User: The target is a thioesterase from unclassified Betaproteobacteria, and the binder is a nanobody.

Target sequence, numbered from its first residue: MEATEKKLIWSQKLIVRWSDLDANGHVNNAVFFTYYEQSRIDWLQSIIGQTTPDGYGAVVKKTSCTYLQPVNYPATLDIKLFVGKAGRTSFPTYSEIWTAKSSPEKVAEGDAIMVWVNRETGKPHALPDFLRELLVS

Starting nanobody, numbered the same way: QVQLQESGGGLVQAGGSLRLSCAASGTTFIILFMGWYRQAPGKERELVAGIYYSGSTRYADSVKSRFTISRDNAKNTVYLQMNSLKPEDTAVYYCAAYVFINGEIPYWGQGTQVTVSS

Predicted complex (target, then binder):
């Protein structure tokens, strides 16, 4: 598996809220994970048409964030979601957050290992064919 | 740019059937959602049926059980089988395709007339 091979599959704008800030006046480090989560949910909704998981869905097994620049308020950001090579029940995602300026600057990188699960049982399940088709082969 | 070519419209007697087709071309992007909308004179355009890349479907209540939407992802083509047609189904039917790169603005076909006579 080529760990560096990835495919852009989603992009969206995101507006920083006042409540996202910590006491230092910057977006709280934990809040970045909510940005990555929202982009994954919006992507999956765009291909399935549902936002609430019944039966099956993707859950996070592992996630990380690398912080490159602080983010202030007010701000609009661009988030880019990439996917990597599928496993049997899992796939990696790679996210980038950029300033929405004419000369954009990367402010953070966020990674996650996603697992397809039966939500009723909590057990992993093989990726559906439509999802495999969208991932790196 | 994405181009949508519709076919299959026409004049049909009440109780009859038609099958609409819409083929998308001019893109290598994944088409997230394809659907059929209709607009009768003096009315707003309404979703009739839609289908996501996954195969998940949506239907207007007025056509549920009578219309069936299907999709061939390899051909970027959507089909609408319309059975038990009623005069109320008379409208211009538009194919729409949503591609994420276009900022959620759909691409539209030129429309095909469906006329159901009593």
């Amino acid at each position: 598996m080529e760990a560096t091979e990835k495919k852009l599959i989603w992009s969206q704008k995101l507006i920083v809220r006042w409540s996202d800030l910590d006491a230092n006046g910057h977006v709280n480090n934990a809040v970045f994970f909510t940005y990555y989560e929202q982009s994954r949910i919006d992507w999956l909704q765009s291909i399935i048409g549902q936002t609430t998981p019944d039966g099956y869905g993707a859950v996070v097994k592992k996630t990380s964030c690398t912080y490159l620049q602080p983010v202030n308020y007010p701000a609009t950001l661009d988030i880019k979601l990439f996917v990597g090579k599928a496993g049997r029940t899992s796939f990696p995602t790679y996210s980038e957050i950029w300033t929405a300026k004419s000369s954009p600057e990367k402010v953070a990188e966020g990674d996650a290992i996603m697992v397809w699960v039966n939500r009723e049982t909590g057990k992993p399940h093989a990726l559906p064919d439509f999802l495999r088709e969208l991932l790196v082969s | 740019q994405v181009q949508l070519q519709e076919s299959g419209g026409g004049l049909v007697q009440a109780g009859g059937s038609l099958r609409l087709s819409c083929a998308a071309s001019g893109t290598t992007f994944i088409i997230l959602f394809m659907g059929w909308y209709r607009q009768a004179p003096g009315k707003e355009r309404e979703l009739v049926a839609g289908i996501y890349y996954s195969g998940s479907t949506r239907y207007a209540d007025s056509v549920k059980s009578r219309f069936t939407i299907s999709r061939d992802n390899a051909k970027n083509t959507v089909y609408l089988q319309m059975n038990s047609l009623k005069p109320e189904d008379t409208a211009v039917y538009y194919c729409a395709a949503y591609v994420f790169i276009n900022g959620e603005i759909p691409y539209w076909g030129q429309g095909t007339q469906v006329t159901v006579s009593s």

All structures and binding outcomes discussed here are computed from models of the two proteins together; none is a laboratory measurement.

The first variant makes two substitutions in the starting design, Y52F and F100V. What did the old residues do, and what happens?

Reply: Y52 sits in CDR2 and packs against I47, I48 and G49, at the end of a target helix. F100, in CDR3, lies against I9, W10 and S11 on a target strand. Y52F removes only a hydroxyl; F100V swaps an aromatic ring for a smaller branched chain.

The pair is inferior by the score, so the starting design remains the running best. The model finds no reliable placement for this variant, so there are no new contacts to explain the drop, and the two substitutions can't be separated.

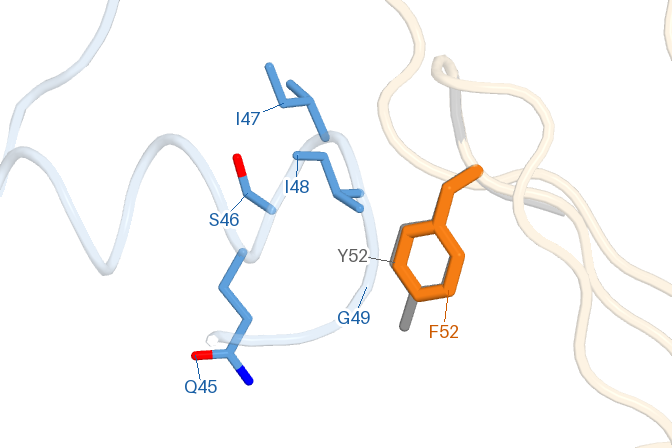
Y52F near the target's I47, I48 and G49, with the old side chain in gray, the new one in orange and the target's residues in blue. In every panel, a dashed line is a polar contact in that particular model; the text follows the consensus of the predictions, so the two can differ.

User: Next, I30Y and F100P, again on the starting design. What is at stake at these positions?

Reply: I30 is in CDR1 and touches only L134, in the target's C-terminal helix. F100 has the strand contacts just described: I9, W10 and S11. One substitution brings in a larger side chain with a hydroxyl, and the other gives up an aromatic ring for a compact proline.

This variant is predicted to bind more tightly, and it becomes the running best. In the model, Y30 keeps L134, adds packing on I9 and I47, and hydrogen-bonds to W43 and to the backbone of I9. P100 keeps only W10, while its neighbour I101 picks up L8. The likely gain is that tyrosine offers both an aromatic surface and a polar group, though the proline's share is unknown.

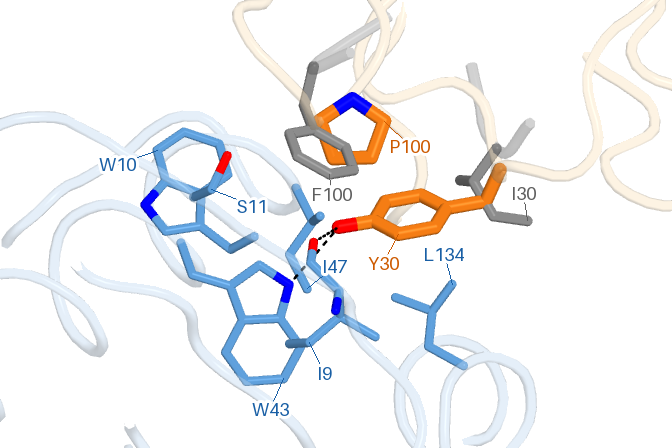
I30Y and F100P, with the target's I9, W10, S11, W43, I47 and L134.

User: Now Y30W with Y52D. Y30 has just been described; is Y52 still doing the same job?

Reply: Yes, Y52 still packs on I47, I48 and G49. So one substitution exchanges tyrosine for a bulkier aromatic residue, and the other puts a negative charge beside two isoleucines.

The modelled interaction becomes far weaker, and the running best stays as it was. No dependable arrangement of the complex emerges, so the new contacts can't be read. A charged aspartate is a poor match for a greasy patch, which may contribute, but the pair doesn't show which substitution does the harm.

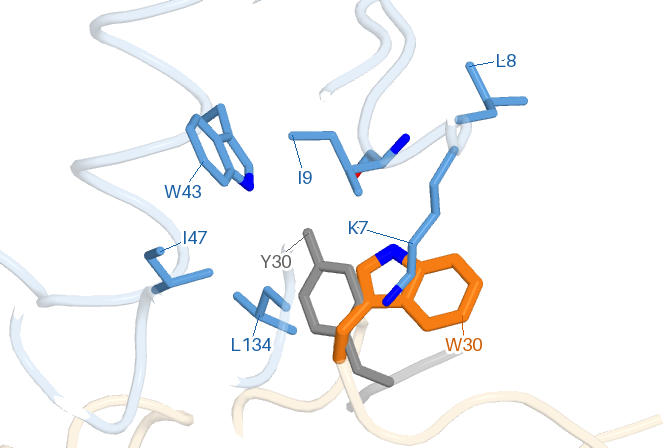
Y30W laid onto the earlier design's position, near the target's I9, W43, I47 and L134.

User: A single substitution follows: S54G. What does that serine contribute?

Reply: S54 is in CDR2. Its backbone pairs with the backbone of I47, its side chain also hydrogen-bonds to I47's backbone, and it packs on I48 and F130. Glycine can keep the backbone pairing but has no side chain for the rest.

S54G is predicted to be damaging, by a plain margin, and isn't carried forward. The backbone bond to I47 does survive. The side-chain contacts are gone, and Y52 loses its packing on I47, while F29 gains contact with L8. The simplest inference is that losing the side chain costs more than the new contact returns.

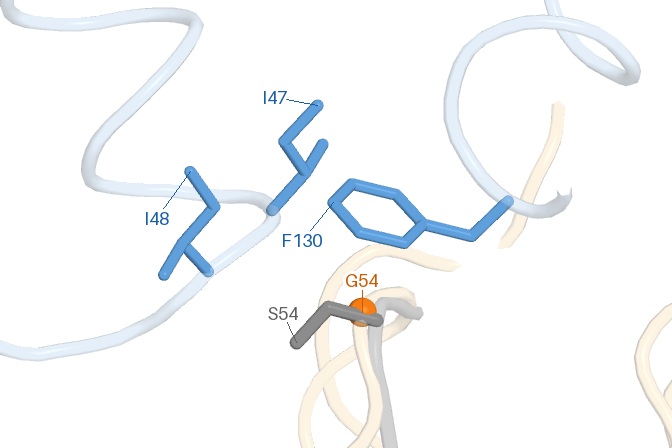
S54G beside the target's I47, I48 and F130.

User: What about Y52F together with Y53S?

Reply: These are neighbouring CDR2 tyrosines. Y52 packs on I47, I48 and G49. Y53 packs on I47, F130 and L134 and hydrogen-bonds to E133, so it links the two target helices. Serine keeps a hydroxyl but loses the ring.

Predicted affinity falls sharply, and the running best is unchanged. Once more the model doesn't settle on a trustworthy interface. Serine is too small to replace tyrosine's broad packing surface, which probably matters here, but Y52F changes at the same time, so neither can be blamed alone.

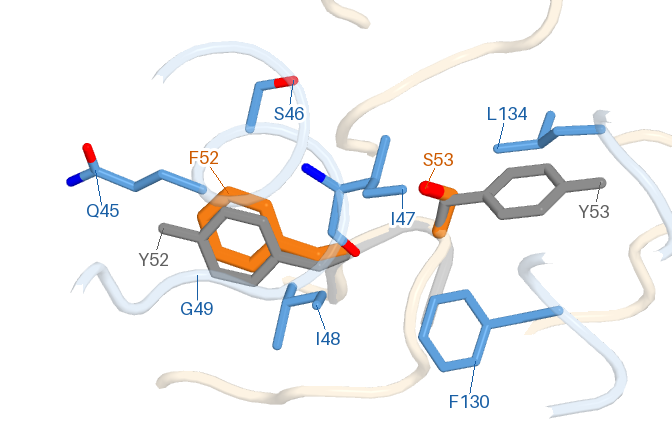
Y52F and Y53S laid onto the earlier design's position, near the target's I47, I48, G49, F130 and L134.

User: Then Y30R and L32H, both in CDR1. What would they replace?

Reply: Y30 packs on I9, I47 and L134 and hydrogen-bonds to W43 and to I9's backbone. L32 packs on W10 and S46. The variant swaps an aromatic residue for a long, positively charged one, and a greasy residue for a more polar ring.

By the score it is level with the running best, so it isn't adopted. R30 retains only L134. H32 keeps W10 and S46, adds I47, and hydrogen-bonds to S46. The polar histidine's new contacts may offset what R30 gives up, but the pair can't confirm that.

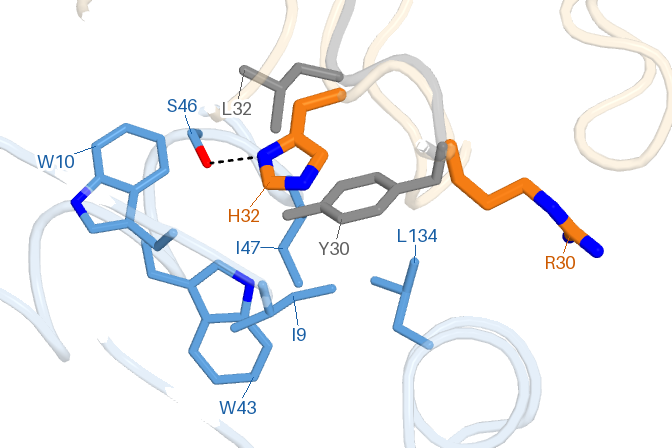
Y30R and L32H, with the target's I9, W10, W43, S46, I47 and L134.

User: Y52I comes alone. Isoleucine is greasy too, so does it suit this spot?

Reply: It faces the same I47, I48 and G49 that Y52 packs against, and it trades a flat aromatic ring for a smaller branched chain.

The substitution is predicted to be severely damaging, and Y52 stays. The model gives no firm placement for I52, so its contacts can't be compared. Because this is the only substitution, though, the loss belongs to it. Greasiness alone seems not to be enough here; the aromatic ring's larger surface is a likely part of what is missed.

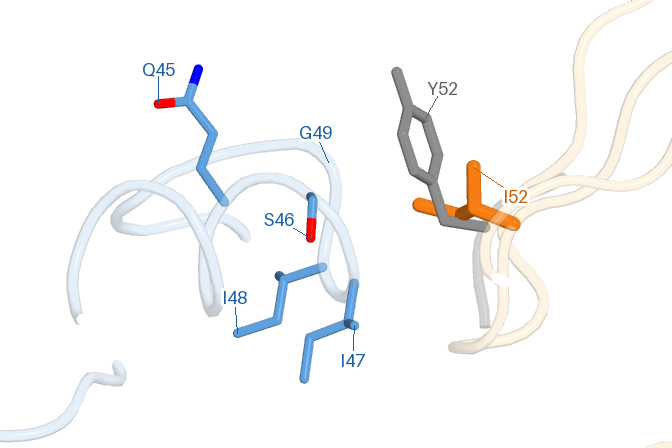
Y52I near the target's I47, I48 and G49.

User: Next, S56V and P100S.

Reply: S56, in CDR2, hydrogen-bonds through its side chain to the backbone of I48. P100, in CDR3, packs on W10. Valine can't make that side-chain hydrogen bond, and serine is smaller and more polar than proline.

The variant is far inferior by the score, so both old residues remain. V56 has only a faint contact with I48, and S100 only slight ones with I9 and W10. I101 moves onto W10, but Y30 loses its hydrogen bond to I9's backbone. The lost polar contact at position 56 is a plausible cause, yet P100S may matter just as much.

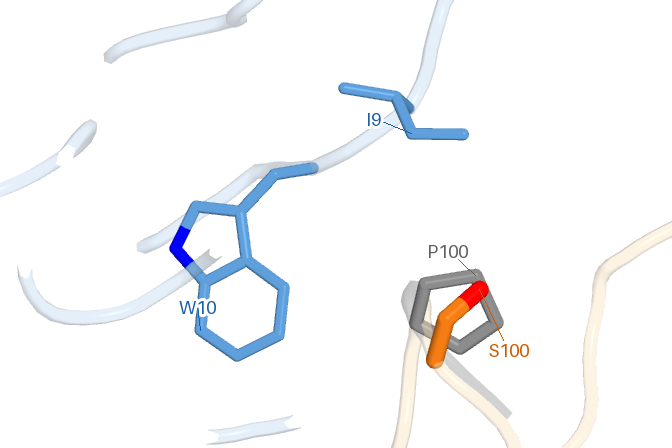
P100S beside the target's I9 and W10.

User: How about Y30F with Y52M?

Reply: Y30F keeps the ring but removes the hydroxyl, at a residue that hydrogen-bonds to W43 and I9's backbone as well as packing on I9, I47 and L134. Y52M puts a flexible, greasy chain where tyrosine packs on I47, I48 and G49.

This pair is predicted to bind much more weakly, and the running best holds. There is no credible modelled interface from which to read new contacts. Phenylalanine cannot make Y30's side-chain hydrogen bonds, which may be part of the cost, but Y52M is an equally open suspect.

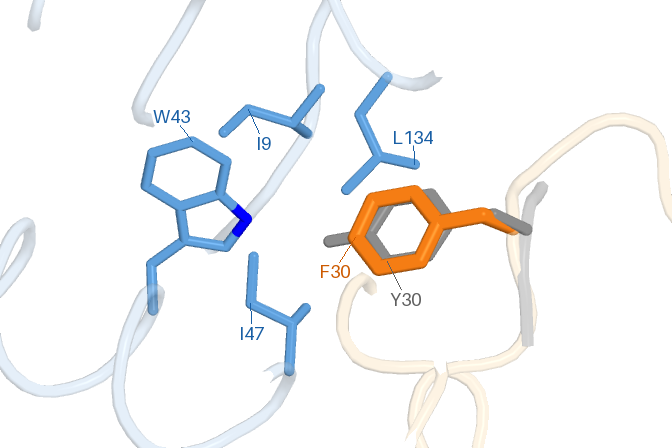
Y30F laid onto the earlier design's position, near the target's I9, W43, I47 and L134.

User: E104K reverses a charge in CDR3. Was E104 touching anything?

Reply: Nothing on the target consistently. The target's acidic D42 is nearby, however, just before W43.

Predicted affinity rises, and K104 is carried forward into the new running best. The lysine packs on W10 and forms a salt bridge with D42. Elsewhere, N102 gains hydrogen bonds to S11, Y52 adds packing on S46, and Y30 loses its packing on I47. Opposite charges attract, so replacing a negative residue with a positive one near D42 is a reasonable explanation.

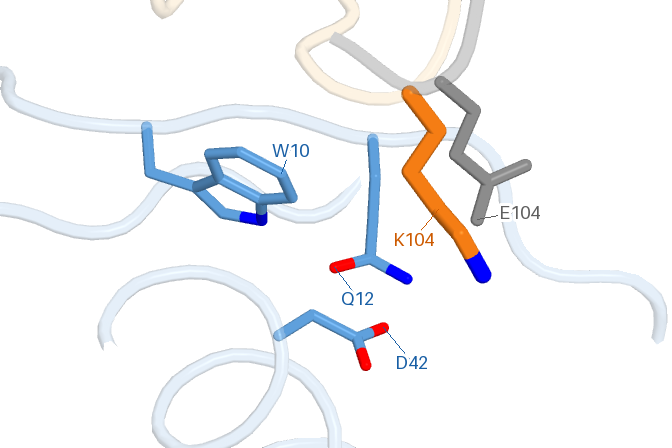
E104K near the target's W10, Q12 and D42, with the old binder laid onto the new position.

User: On that design, L32P and R58D. What did those two residues do?

Reply: L32, in CDR1, packs on W10 and S46. R58, in CDR2, has no steady contact with the target. The first substitution brings in a more compact, rigid residue, and the second reverses a charge away from the modelled contacts.

The variant is superior by the score, and both substitutions join the running best. P32 keeps S46 but not W10, and D58 still touches nothing steadily. Y30 regains I47 and P100 packs on W10, while K104's salt bridge with D42 disappears. These mixed changes don't clearly explain the improvement, nor do they show which substitution brings it.

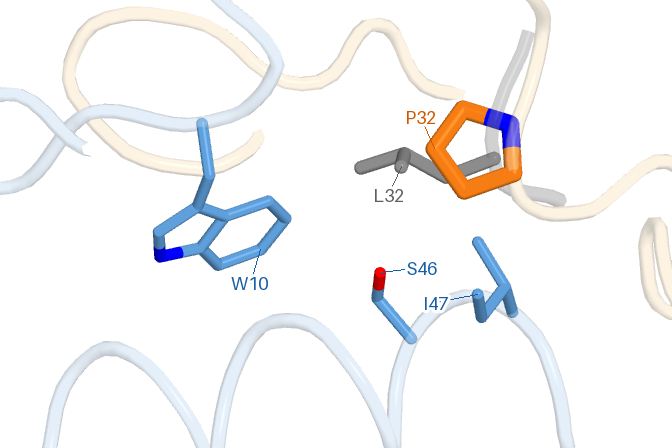
L32P, with the target's W10, S46 and I47.

User: Now Y30L and K104D.

Reply: Y30 again has its full set: packing on I9, I47 and L134, plus hydrogen bonds to W43 and I9's backbone. K104 now makes only light contact with W10. Leucine is greasy but has no polar group, and aspartate restores a negative charge at position 104.

The modelled interaction gets far weaker, and neither substitution is kept. L30 holds on to L134 alone, and D104 makes no steady contact. P32 gains I47, but the backbone hydrogen bonds from P100 and N102 to S11 are lost. Leucine's inability to replace the tyrosine's polar contacts fits the result, although K104D may also contribute.

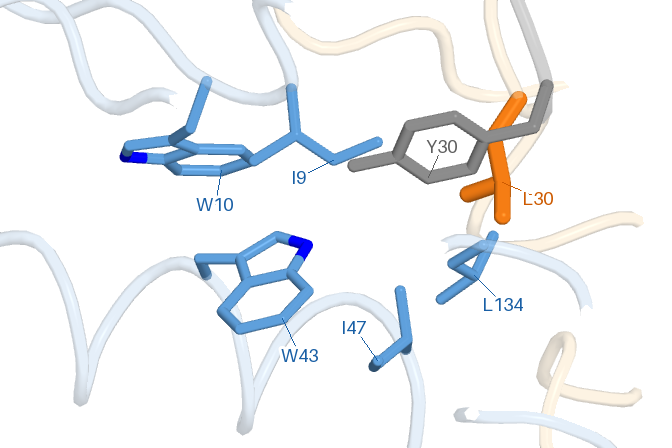
Y30L, with the target's I9, W10, W43, I47 and L134.

User: Y30S is tested alone. It keeps a hydroxyl, so is that sufficient?

Reply: Serine has the polar group but little reach, and Y30 both packs on I9, I47 and L134 and bonds to W43 and I9's backbone.

This one is predicted to be strongly damaging, so Y30 remains. S30 has only a trace of contact with L134. P32 picks up I47 and Y53 packs on E133, but neither rescues the score. With no other substitution present, the loss can be assigned to Y30S; serine is probably too small to fill tyrosine's role.

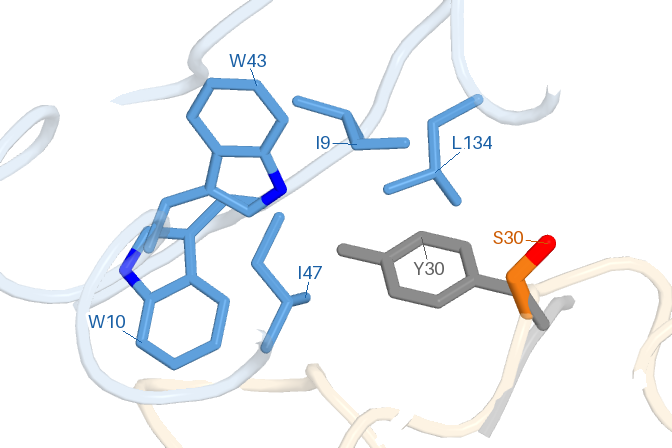
Y30S, with the target's I9, W10, W43, I47 and L134.

User: And Y30M with S54V?

Reply: Y30's packing and hydrogen bonds are again at stake. S54 pairs with I47 through its backbone, hydrogen-bonds to I47's backbone through its side chain, and packs on I48 and F130. Both replacements are greasier.

Predicted affinity drops by a large margin, and the running best stands. M30 touches only L134. V54 packs on I47, I48 and F130 but loses the hydrogen bonds to I47, while P32 gains I47. Methionine lacks tyrosine's hydroxyl and ring, a plausible source of trouble, but this pair alone can't rule out S54V.

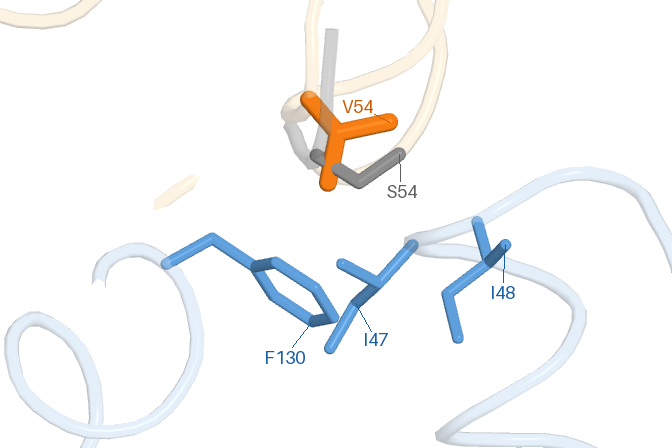
S54V from this pair, beside the target's I47, I48 and F130.

User: Y30V, then, on its own?

Reply: Valine is compact and greasy, set against a tyrosine that packs on I9, I47 and L134 and hydrogen-bonds to W43 and I9's backbone.

The score puts it far below the running best, which doesn't change. V30 keeps L134 only. F29 gains L8 and P32 gains I47, without making up the difference. As a single substitution it is clear evidence within the predictions: a small greasy residue doesn't replace tyrosine's combination of size and polarity.

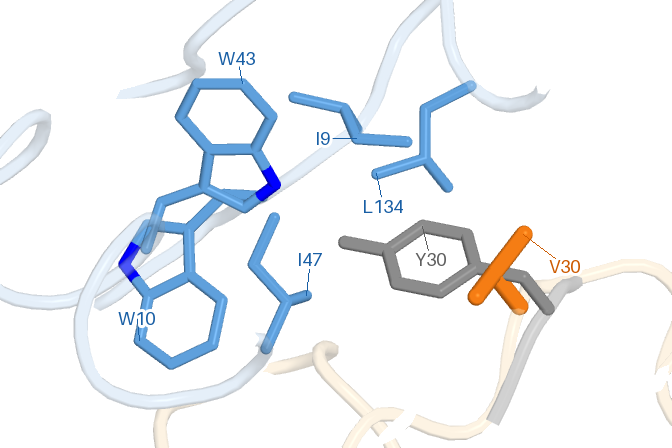
Y30V, with the target's I9, W10, W43, I47 and L134.

User: T28D puts a negative charge in CDR1. Does T28 meet the target?

Reply: It has no steady contact there, so the substitution tests a position beside the interface rather than within it.

T28D is predicted to be tolerated, with essentially no change in the score, and the running best keeps T28. D28 makes no steady contact either, which fits the neutral result.

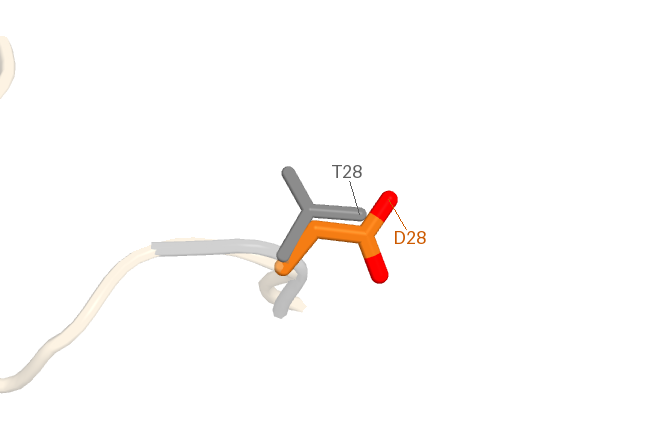
T28D, with no target residue close enough to be drawn.

User: S54V now appears without a partner. What should I watch?

Reply: Watch whether greasy packing can stand in for the side-chain hydrogen bond to I47's backbone. S54 also has its backbone bond to I47 and its packing on I48 and F130.

The outcome is a near tie, so S54 stays in the running best. V54 keeps the backbone bond and packs on I47, I48 and F130. K104 regains its salt bridge with D42, while Y53 loses F130. Valine's added greasy contact may compensate for the lost polar one.

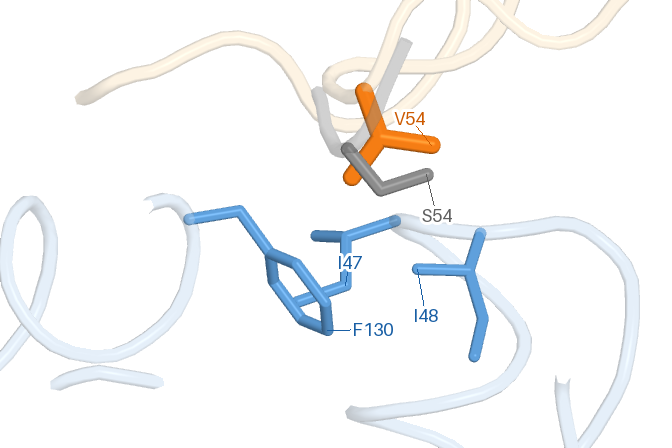
S54V alone, beside the target's I47, I48 and F130.

User: And G103S, in CDR3?

Reply: G103 forms a backbone-to-backbone hydrogen bond with S11 on the target strand. Serine adds a small polar side chain.

The substitution is predicted to be neutral, and it isn't carried forward. S103 has no steady contact, so the bond to S11 is gone, but I101 now packs on W10. That greasy contact may balance the loss.

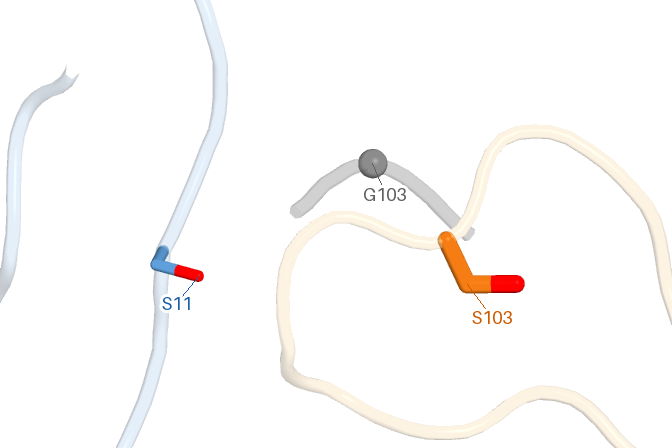
G103S near the target's S11.

User: Which design is best overall, and what does it contain?

Reply: It is the one carrying I30Y, L32P, R58D, F100P and E104K, predicted to bind far more tightly than the starting design.

Final nanobody: QVQLQESGGGLVQAGGSLRLSCAASGTTFYIPFMGWYRQAPGKERELVAGIYYSGSTDYADSVKSRFTISRDNAKNTVYLQMNSLKPEDTAVYYCAAYVPINGKIPYWGQGTQVTVSS

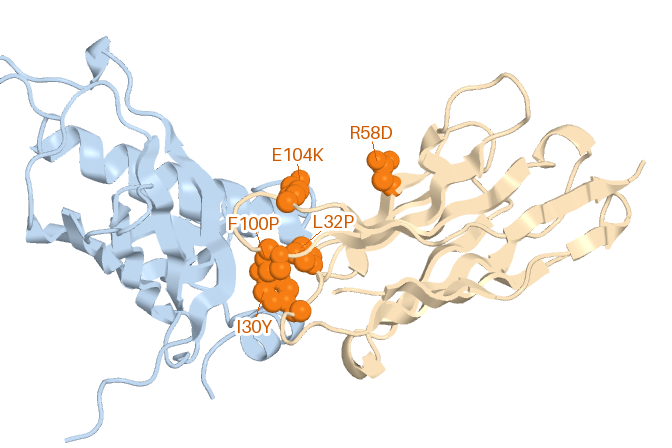
The whole final complex, with the target pale blue, the binder pale orange and the side chains that differ from the start shown as orange spheres.

User: So what does this target want from a binder?

Reply: The predictions favor a CDR2 that grips the helix end at I47, I48 and G49, and reaches F130, E133 and L134. Position 52 favors tyrosine: isoleucine alone is far worse, and the phenylalanine, aspartate and methionine variants also fail, though each had a partner. Y53 offers packing plus a hydrogen bond to E133; its replacement by serine was tried only alongside Y52F, so its own importance is unproven. Position 54 favors a small side chain, serine or valine, over bare glycine. S56 bonds to I48's backbone, and keeping it is the cautious choice, since S56V was tested only with P100S.

In CDR1, position 30 favors a residue that is both large and polar. Tyrosine does this by packing on I9, I47 and L134 while bonding to W43 and I9's backbone. Serine and valine are each far worse alone, so avoid small residues there. Arginine is tolerated alongside L32H, so tyrosine may not be the only answer. Proline at 32 arrives with R58D in an improved design, leaving the credit shared.

In CDR3, the strand at W10 and S11 accepts a compact P100 and backbone hydrogen bonds, though the loss of G103's bond is tolerated. Position 104 favors positive lysine over negative glutamate near D42. A lasting salt bridge doesn't seem essential, because the best design scores well without one.